# Residue changes in a nanobody against a Dankookia rubra aldehyde dehydrogenase family protein

Target sequence: MTSTDTELLELCAAWRQAVDRFIPIADRLAGMLDRDWSAADRVLNKEVEGEVFGLERRIFDTEAATLAGLKAKAGVLDYMDTAMGVSPNSEYAASLVTDIVALGAAW

Starting nanobody, numbered sequentially along its chain: EVQLVESGGGLVQAGGSLRLSCAASGSTVRDSRVGWYRQAPGKQRVVVASIARGGYLWYSNSVKGRFTISRDNAKNTVYLQMNSLKPEDTAVYYCWLSDEDGDFYWGQGTQVTVSS

The predicted pose of the binder on its target:
Amino acid sequence: MTSTDTELLELCAAWRQAVDRFIPIADRLAGMLDRDWSAADRVLNKEVEGEVFGLERRIFDTEAATLAGLKAKAGVLDYMDTAMGVSPNSEYAASLVTDIVALGAAW
Amino acid sequence: EVQLVESGGGLVQAGGSLRLSCAASGSTVRDSRVGWYRQAPGKQRVVVASIARGGYLWYSNSVKGRFTISRDNAKNTVYLQMNSLKPEDTAVYYCWLSDEDGDFYWGQGTQVTVSS
């Protein structure tokens, strides 16, 4: 087992916090066209949206080496669906499948 | 050059359905905030539905449950499925896109008319 699952678990937790901060901001701004946003709104949205998106890329670029890591990545995909209404894209789903196959082969 | 081309508008009776399409070029729908707004005669533009750059979906209360926004990243196209249409949905519908740098683009619009 590598330290990558420690980092993976931390990334998933950080992602959850970032999403929970993002959702109310996104809901407030979603009914406004981008040109109607204040300068402060643009900065805030870029910050919170960028953090969520950046953490997602890091999570799904990180190999899960344990069942706990697999559960954490699956939990991210589940929360995207249940809390955000976002179907997992094929790249993120494929990342999880690849980890499951690799981990199963090592067992 | 970013271009957005809407299609699928038309005349439909109340209770009917239409599917709007928005073909994008010059920018990628996957990496952008995209959406639809509409403007009825003499009224302000309102956002109808959007997909945030991470995929987060939003709907105005007036269309929630009746309209579905979606995208096909392979075709670089945004859709708006409009069901259970009402006369108050009559408007010009515009697809729009805002890229990562905040640059804003929109199409010429497609007319949707719902007769009672």

All structures and binding outcomes were computed, and none was measured.

## p.Tyr56Phe + p.Trp58Leu

After p.Tyr56Phe + p.Trp58Leu, predicted affinity was far lower than for the starting design, which remained the incumbent. In the binder's CDR2 loop, Tyr56 had rested against target Phe22, Ile23, Ala26 and Met84 and hydrogen-bonded to Asp27, while Trp58 covered target Ala30 and Gly31. Losing the hydroxyl and the broad indole ring may both have mattered, but the candidate could not be placed reliably.

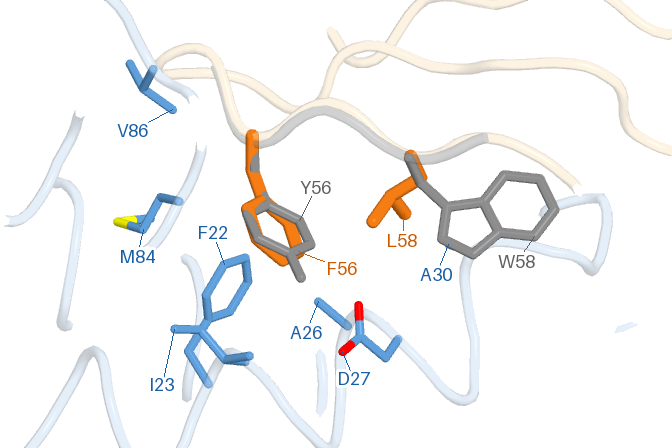
p.Tyr56Phe + p.Trp58Leu overlaid on the earlier pose near target Phe22, Asp27 and Ala30, with old side chains gray, new ones orange and target residues blue. These views use one predicted model apiece and draw its polar contacts as dashes; the text counts only contacts that most of the models share.

## p.Arg33Phe + p.Leu57Ile

The pair p.Arg33Phe + p.Leu57Ile seemed to hurt predicted binding severely. Arg33 in CDR1 had formed a salt bridge with target Asp34 and leaned on Trp37, whereas Leu57 in CDR2 only grazed the target. Phenylalanine cannot supply that charge, a plausible cost, although no dependable pose emerged.

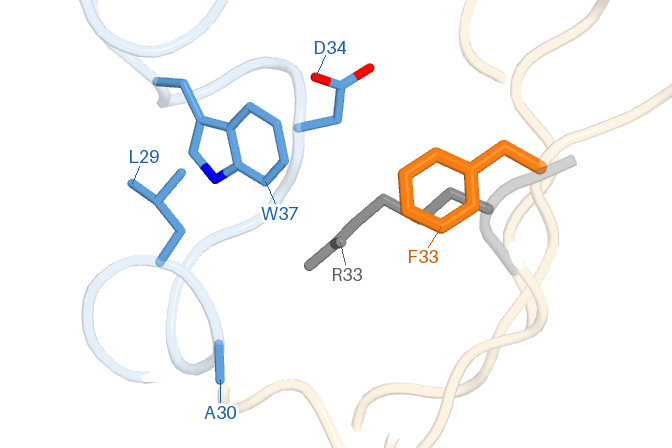
p.Arg33Phe beside target Asp34 and Trp37.

## p.Ala52Met + p.Phe104Asp

Candidate p.Ala52Met + p.Phe104Asp gave roughly equal predicted affinity and was not kept. Met52 in CDR2 reached target Ala30 and Trp37, and Asp104 in CDR3 paired with target Arg35. Framework Val47 lost its packing against target Met32 and Leu33, perhaps offsetting those gains.

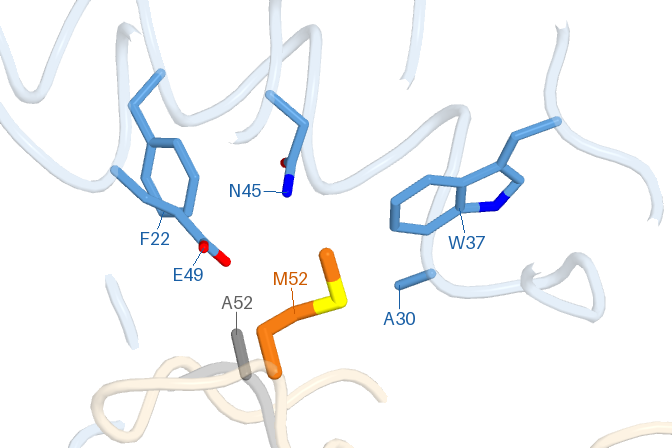
p.Ala52Met near target Ala30 and Trp37.

## p.Ala52Met + p.Phe104Trp

The p.Ala52Met + p.Phe104Trp mutant looked like an improvement in predicted binding and became the incumbent. Both original side chains had made little contact. Met52 now lay against target Ala26, Ala30 and Trp37, and Trp104 against target Asp34 and Arg35. Binder Arg33 also gained hydrogen bonds to the target backbone. Since the previous candidate shared Met52, tryptophan apparently suited position 104 better than aspartate, perhaps by burying more surface.

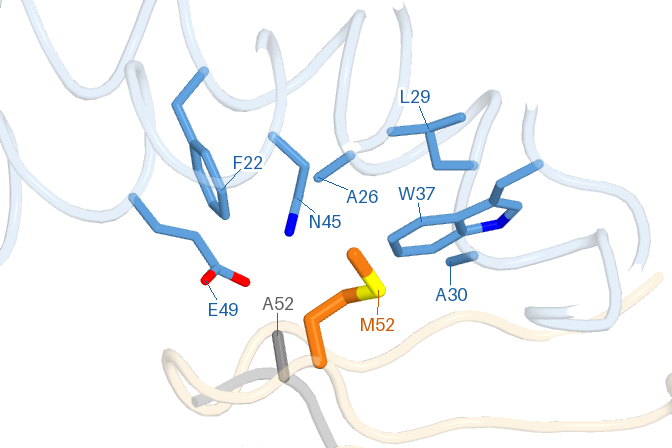
p.Ala52Met among target Ala26, Ala30 and Trp37.

## p.Arg53Gly + p.Ser98Thr

After p.Arg53Gly + p.Ser98Thr, computed affinity was about the same, so the incumbent stayed. CDR2 position 53 traded a salt bridge with target Glu49 and packing on Phe53 for a backbone hydrogen bond to Glu49. In CDR3, Thr98 touched target Asp34 without serine's hydrogen bond. The contacts did not explain why these losses were tolerated.

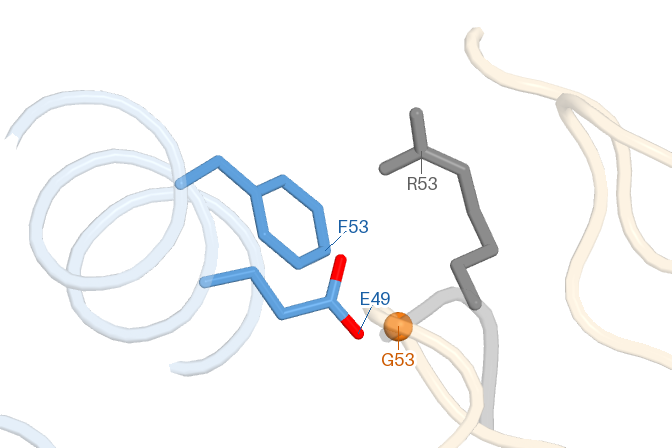
p.Arg53Gly beside target Glu49 and Phe53.

## p.Gly54Ala + p.Leu57Ile

The changes p.Gly54Ala + p.Leu57Ile seemed to help predicted binding greatly, and both were carried forward. Two marginal CDR2 positions became engaged. Ala54 fitted against target Phe22, Glu49 and Val52, and its backbone hydrogen-bonded to Glu49. Ile57 made a backbone-to-backbone hydrogen bond with target Met84 and contacted Gly85. The added methyl and the β-branched side chain may have seated the loop more closely, but their contributions were not separated.

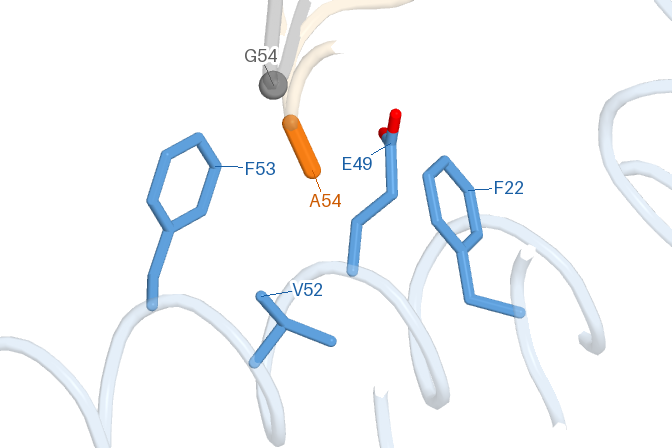
p.Gly54Ala among target Phe22, Glu49 and Val52.

## p.Arg33Val + p.Arg53Asn

Candidate p.Arg33Val + p.Arg53Asn brought a large loss of predicted affinity against the new incumbent. The arginines had formed salt bridges with target Asp34 and Glu49, respectively. Shorter, neutral replacements probably matched these acidic sites poorly, though the candidate's placement was too uncertain to tell.

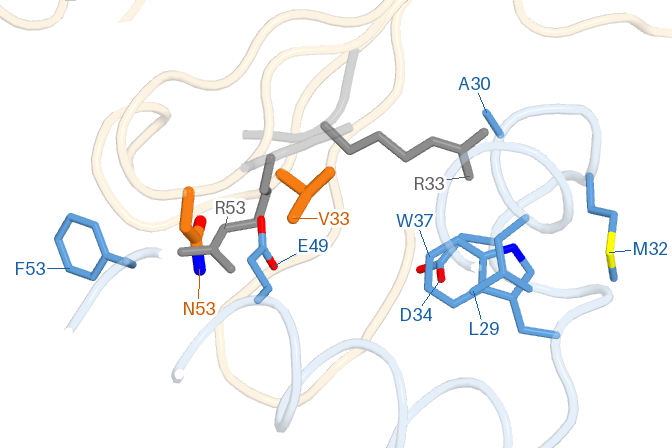
p.Arg33Val + p.Arg53Asn near target Asp34, Trp37 and Glu49.

## p.Arg33Ser + p.Ser98Tyr

The p.Arg33Ser + p.Ser98Tyr mutant looked like a wash in the predictions and was set aside. Ser33 surrendered arginine's contacts, including those with target Asp34 and Trp37. However, binder Tyr98 and Trp104 now both met target Trp37, suggesting that aromatic packing could compensate.

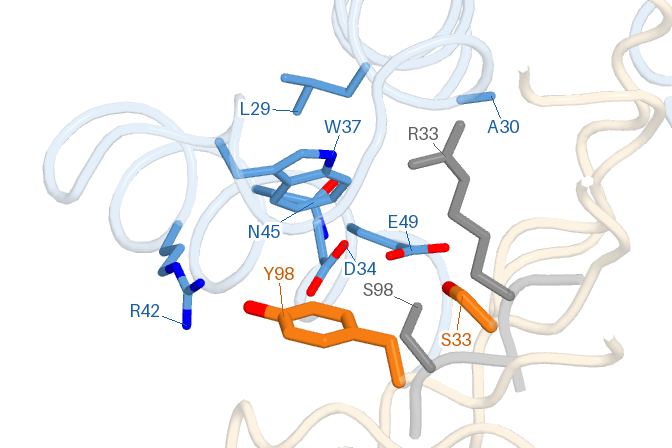
p.Arg33Ser + p.Ser98Tyr around target Asp34 and Trp37.

## p.Tyr56Asn + p.Ile57Thr

After p.Tyr56Asn + p.Ile57Thr, modelled affinity was much lower. The original pair had covered a largely nonpolar target surface including Phe22, Ile23, Met84 and Gly85. Smaller polar residues presumably covered it less well, but no trustworthy pose was available.

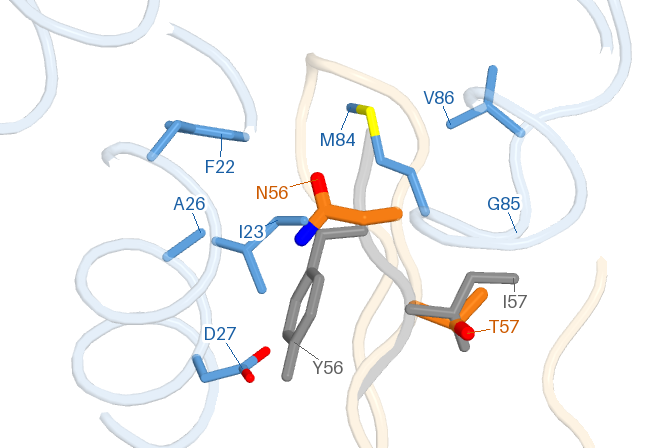
p.Tyr56Asn + p.Ile57Thr near target Phe22, Met84 and Gly85.

## p.Gly55Arg + p.Ile57Met

The pair p.Gly55Arg + p.Ile57Met seemed to hurt predicted binding. Where glycine had hardly made contact, Arg55 in CDR2 formed a salt bridge with target Glu56 and touched Val86. Met57 retained the backbone bond to target Met84. The added contacts did not account for the decline; losing glycine's conformational freedom or isoleucine's branching might have.

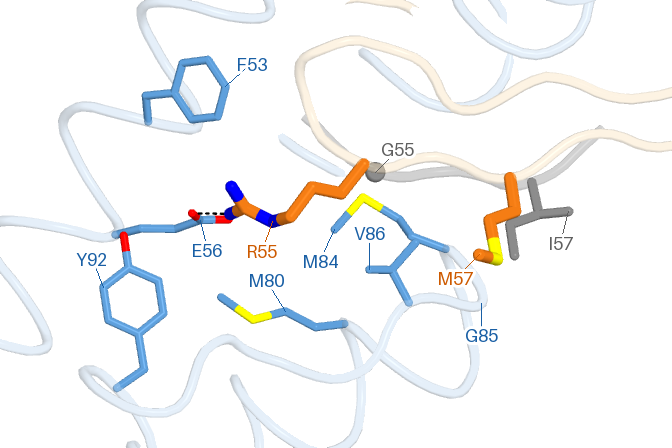
p.Gly55Arg + p.Ile57Met near target Glu56, Met84 and Val86.

## p.Arg33Asn + p.Gly102Asp

Candidate p.Arg33Asn + p.Gly102Asp gave a loss of predicted affinity. Asp102 in CDR3 found a new salt bridge with target Arg42. Meanwhile, target Asp34 lost its salt bridge with binder position 33 and its hydrogen bonds from binder Trp96 and Ser98. The new ion pair apparently could not replace that network.

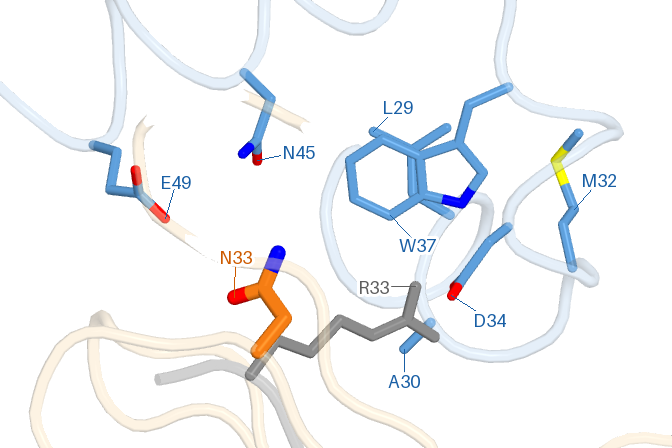
p.Arg33Asn near target Asp34, Asn45 and Glu49.

## p.Arg53Ile + p.Ile57Leu

The p.Arg53Ile + p.Ile57Leu mutant looked like a step backward in predicted binding. Ile53 still touched target Glu49 but lacked the salt bridge and the contact with target Phe53. Leu57 preserved the backbone bond to target Met84. Because an earlier candidate had tolerated losing Arg53, charge alone was an incomplete explanation, and shape at either position may have mattered.

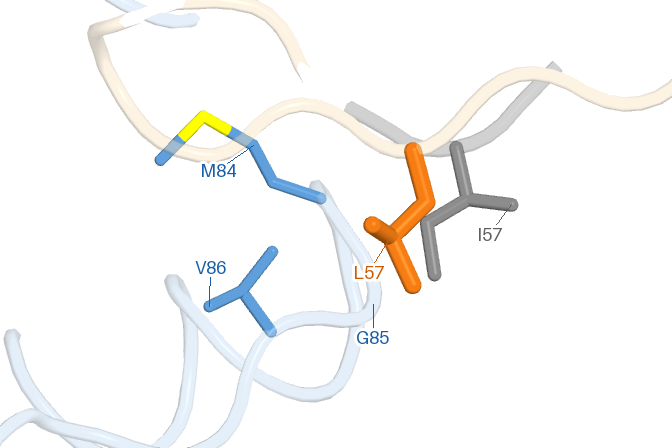
p.Ile57Leu beside target Met84, Gly85 and Val86.

## p.Arg33Tyr + p.Arg53Gly

After p.Arg33Tyr + p.Arg53Gly, predicted affinity was far lower. Tyr33 kept the hydrogen bonds to the backbone of target Ala30 and Met32, and the packing on Trp37. The salt bridges to target Asp34 and Glu49 both vanished, however, suggesting that losing them together was costly even with other contacts preserved.

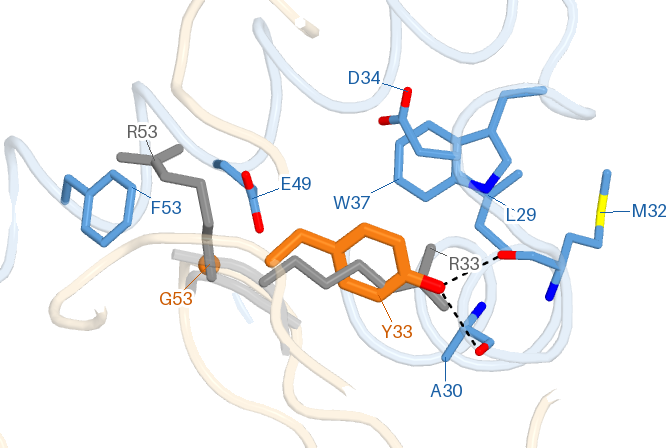
p.Arg33Tyr + p.Arg53Gly near target Asp34, Trp37 and Glu49.

## p.Tyr56Leu + p.Trp104Met

The changes p.Tyr56Leu + p.Trp104Met seemed to matter little for predicted binding and were not adopted. Leu56 gave up contact with target Phe22 and Asp27 but kept Ile23, Ala26 and the backbone bond to Met84. Trp104 had by then rested only on target Leu33, while Met104 also reached Asp34 and Arg35. Either both hydrophobic replacements were adequate or their effects cancelled.

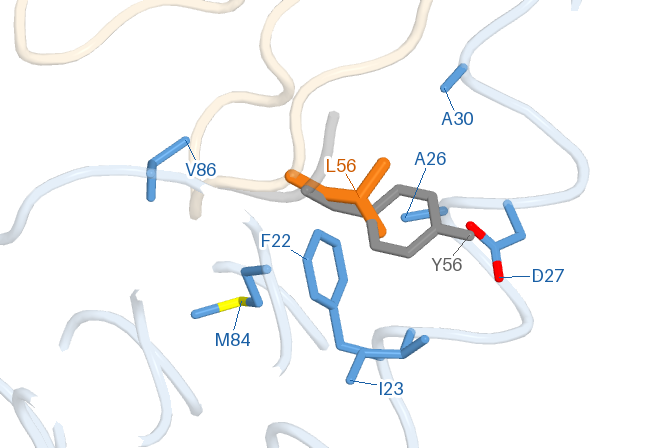
p.Tyr56Leu among target Ile23, Ala26, Asp27 and Met84.

## p.Ser98Glu + p.Glu100Asp

Candidate p.Ser98Glu + p.Glu100Asp lost predicted affinity. Glu98 put a negative charge beside target Asp34, serine's former hydrogen-bond partner, and binder Trp96 lost its hold on target Leu33 and Asp34. Repulsion plausibly outweighed Glu98's new salt bridge with target Arg42. CDR3 position 100 made little or no contact in either form.

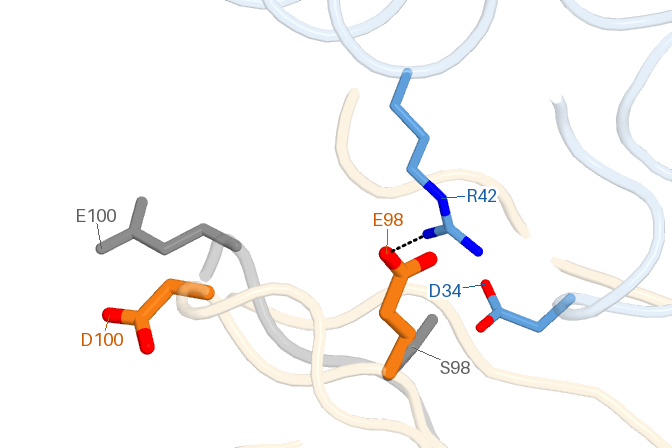
p.Ser98Glu + p.Glu100Asp with target Asp34 and Arg42.

## p.Tyr56Ser + p.Ile57Val

The p.Tyr56Ser + p.Ile57Val mutant looked like a setback for predicted binding. Val57 maintained isoleucine's contacts, but Ser56 touched only target Phe22, and framework Tyr37 came away from target Leu33. Serine was probably too small for the patch that tyrosine had covered.

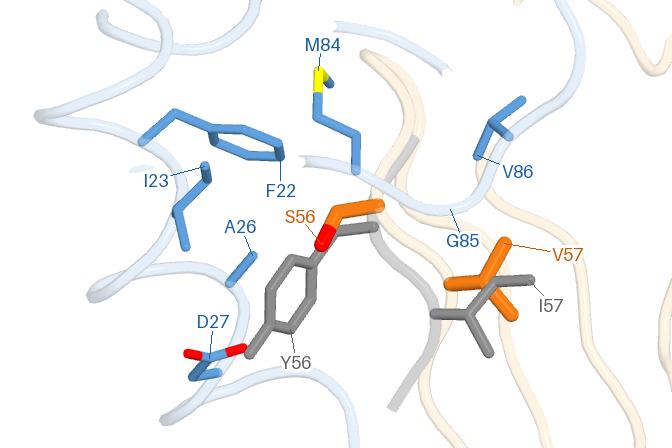
p.Tyr56Ser + p.Ile57Val near target Phe22, Asp27 and Met84.

## p.Ala54Ile + p.Trp96Phe

After p.Ala54Ile + p.Trp96Phe, computed affinity was essentially unchanged, and the incumbent stood. Ile54 extended its packing to target Phe53 and Met84 but lost the backbone bond to Glu49. In CDR3, Phe96 still met target Leu33 but lacked the indole NH to bond with Asp34. Extra nonpolar contact may have balanced the missing hydrogen bonds.

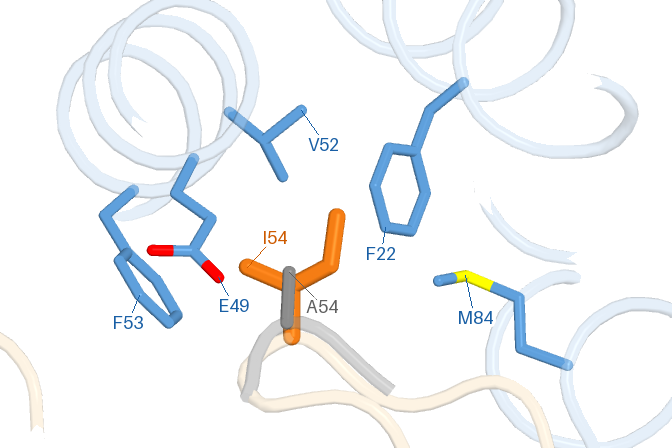
p.Ala54Ile among target Phe22, Val52, Phe53 and Met84.

## p.Tyr56His + p.Trp58Met

The pair p.Tyr56His + p.Trp58Met seemed to damage predicted binding badly. Histidine is smaller than tyrosine and quite polar, and methionine lacks the flat face that Trp58 had laid over target Ala30 and Gly31. Poorer helix coverage was a possible cause, although no reliable complex was obtained.

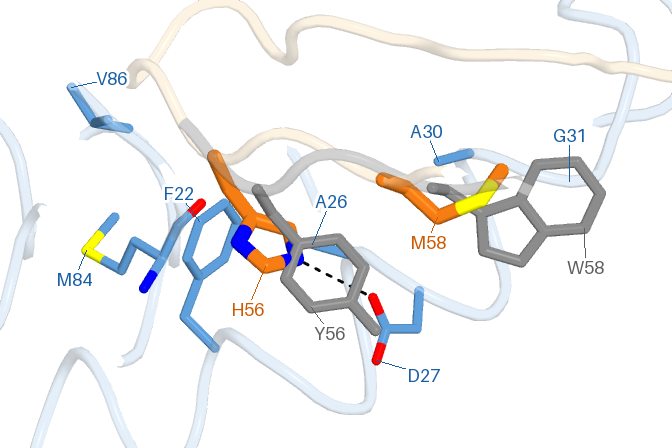
p.Tyr56His + p.Trp58Met near target Asp27, Ala30 and Gly31.

## p.Ser50Asp + p.Ser98His

Candidate p.Ser50Asp + p.Ser98His produced a large drop in predicted affinity. Ser50 in CDR2 had hydrogen-bonded to the backbone of target Ala30, and Ser98 to target Asp34. Both bonds disappeared, as did binder Arg33's salt bridge. Charged aspartate cannot donate a hydrogen bond as serine does, which may have contributed to the disruption.

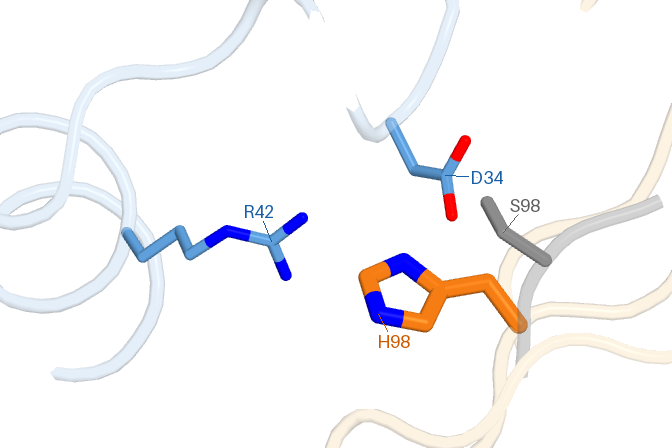
p.Ser98His with target Asp34 and Arg42.

## p.Ala52Met + p.Gly54Ala + p.Leu57Ile + p.Phe104Trp

The best design carried these four changes. Its predicted binding was far better than the starting design's, and its interface was modelled with moderate confidence.

Final sequence: EVQLVESGGGLVQAGGSLRLSCAASGSTVRDSRVGWYRQAPGKQRVVVASIMRAGYIWYSNSVKGRFTISRDNAKNTVYLQMNSLKPEDTAVYYCWLSDEDGDWYWGQGTQVTVSS

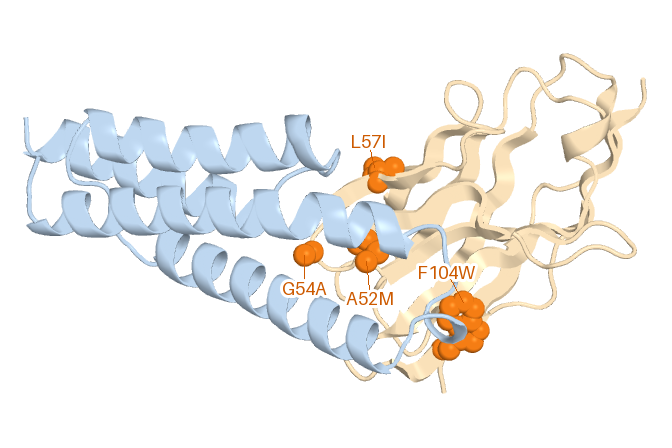
The final complex, with the target pale blue, the binder pale orange and the changed side chains as orange spheres.

## What the target wanted from a binder

The predictions favored a hydrophobic CDR2 against the target helix around Phe22 to Ala30. On the binder, this meant Met52, a nonpolar residue at 54, tyrosine or possibly leucine at 56, and Trp58, with Ile57 alongside target Met84 and Gly85. Binder Tyr37, Val47, Trp96 and a large hydrophobic residue at 104 gathered around target Leu33.

They also favored positive charges and hydrogen-bond donors opposite the target's acids: binder Arg33, Trp96 and Ser98 at target Asp34, and binder Arg53 at target Glu49. Binder Ser50 supplied a hydroxyl for the target backbone. Replacing Arg33 was tolerated only together with Tyr98.

Although the changes came in pairs, the predictions argued against removing both Arg33 and Arg53, placing acids at 50 or 98, using smaller polar residues at 56, or shrinking Trp58. No candidate that placed a new charged residue in a salt bridge surpassed the incumbent.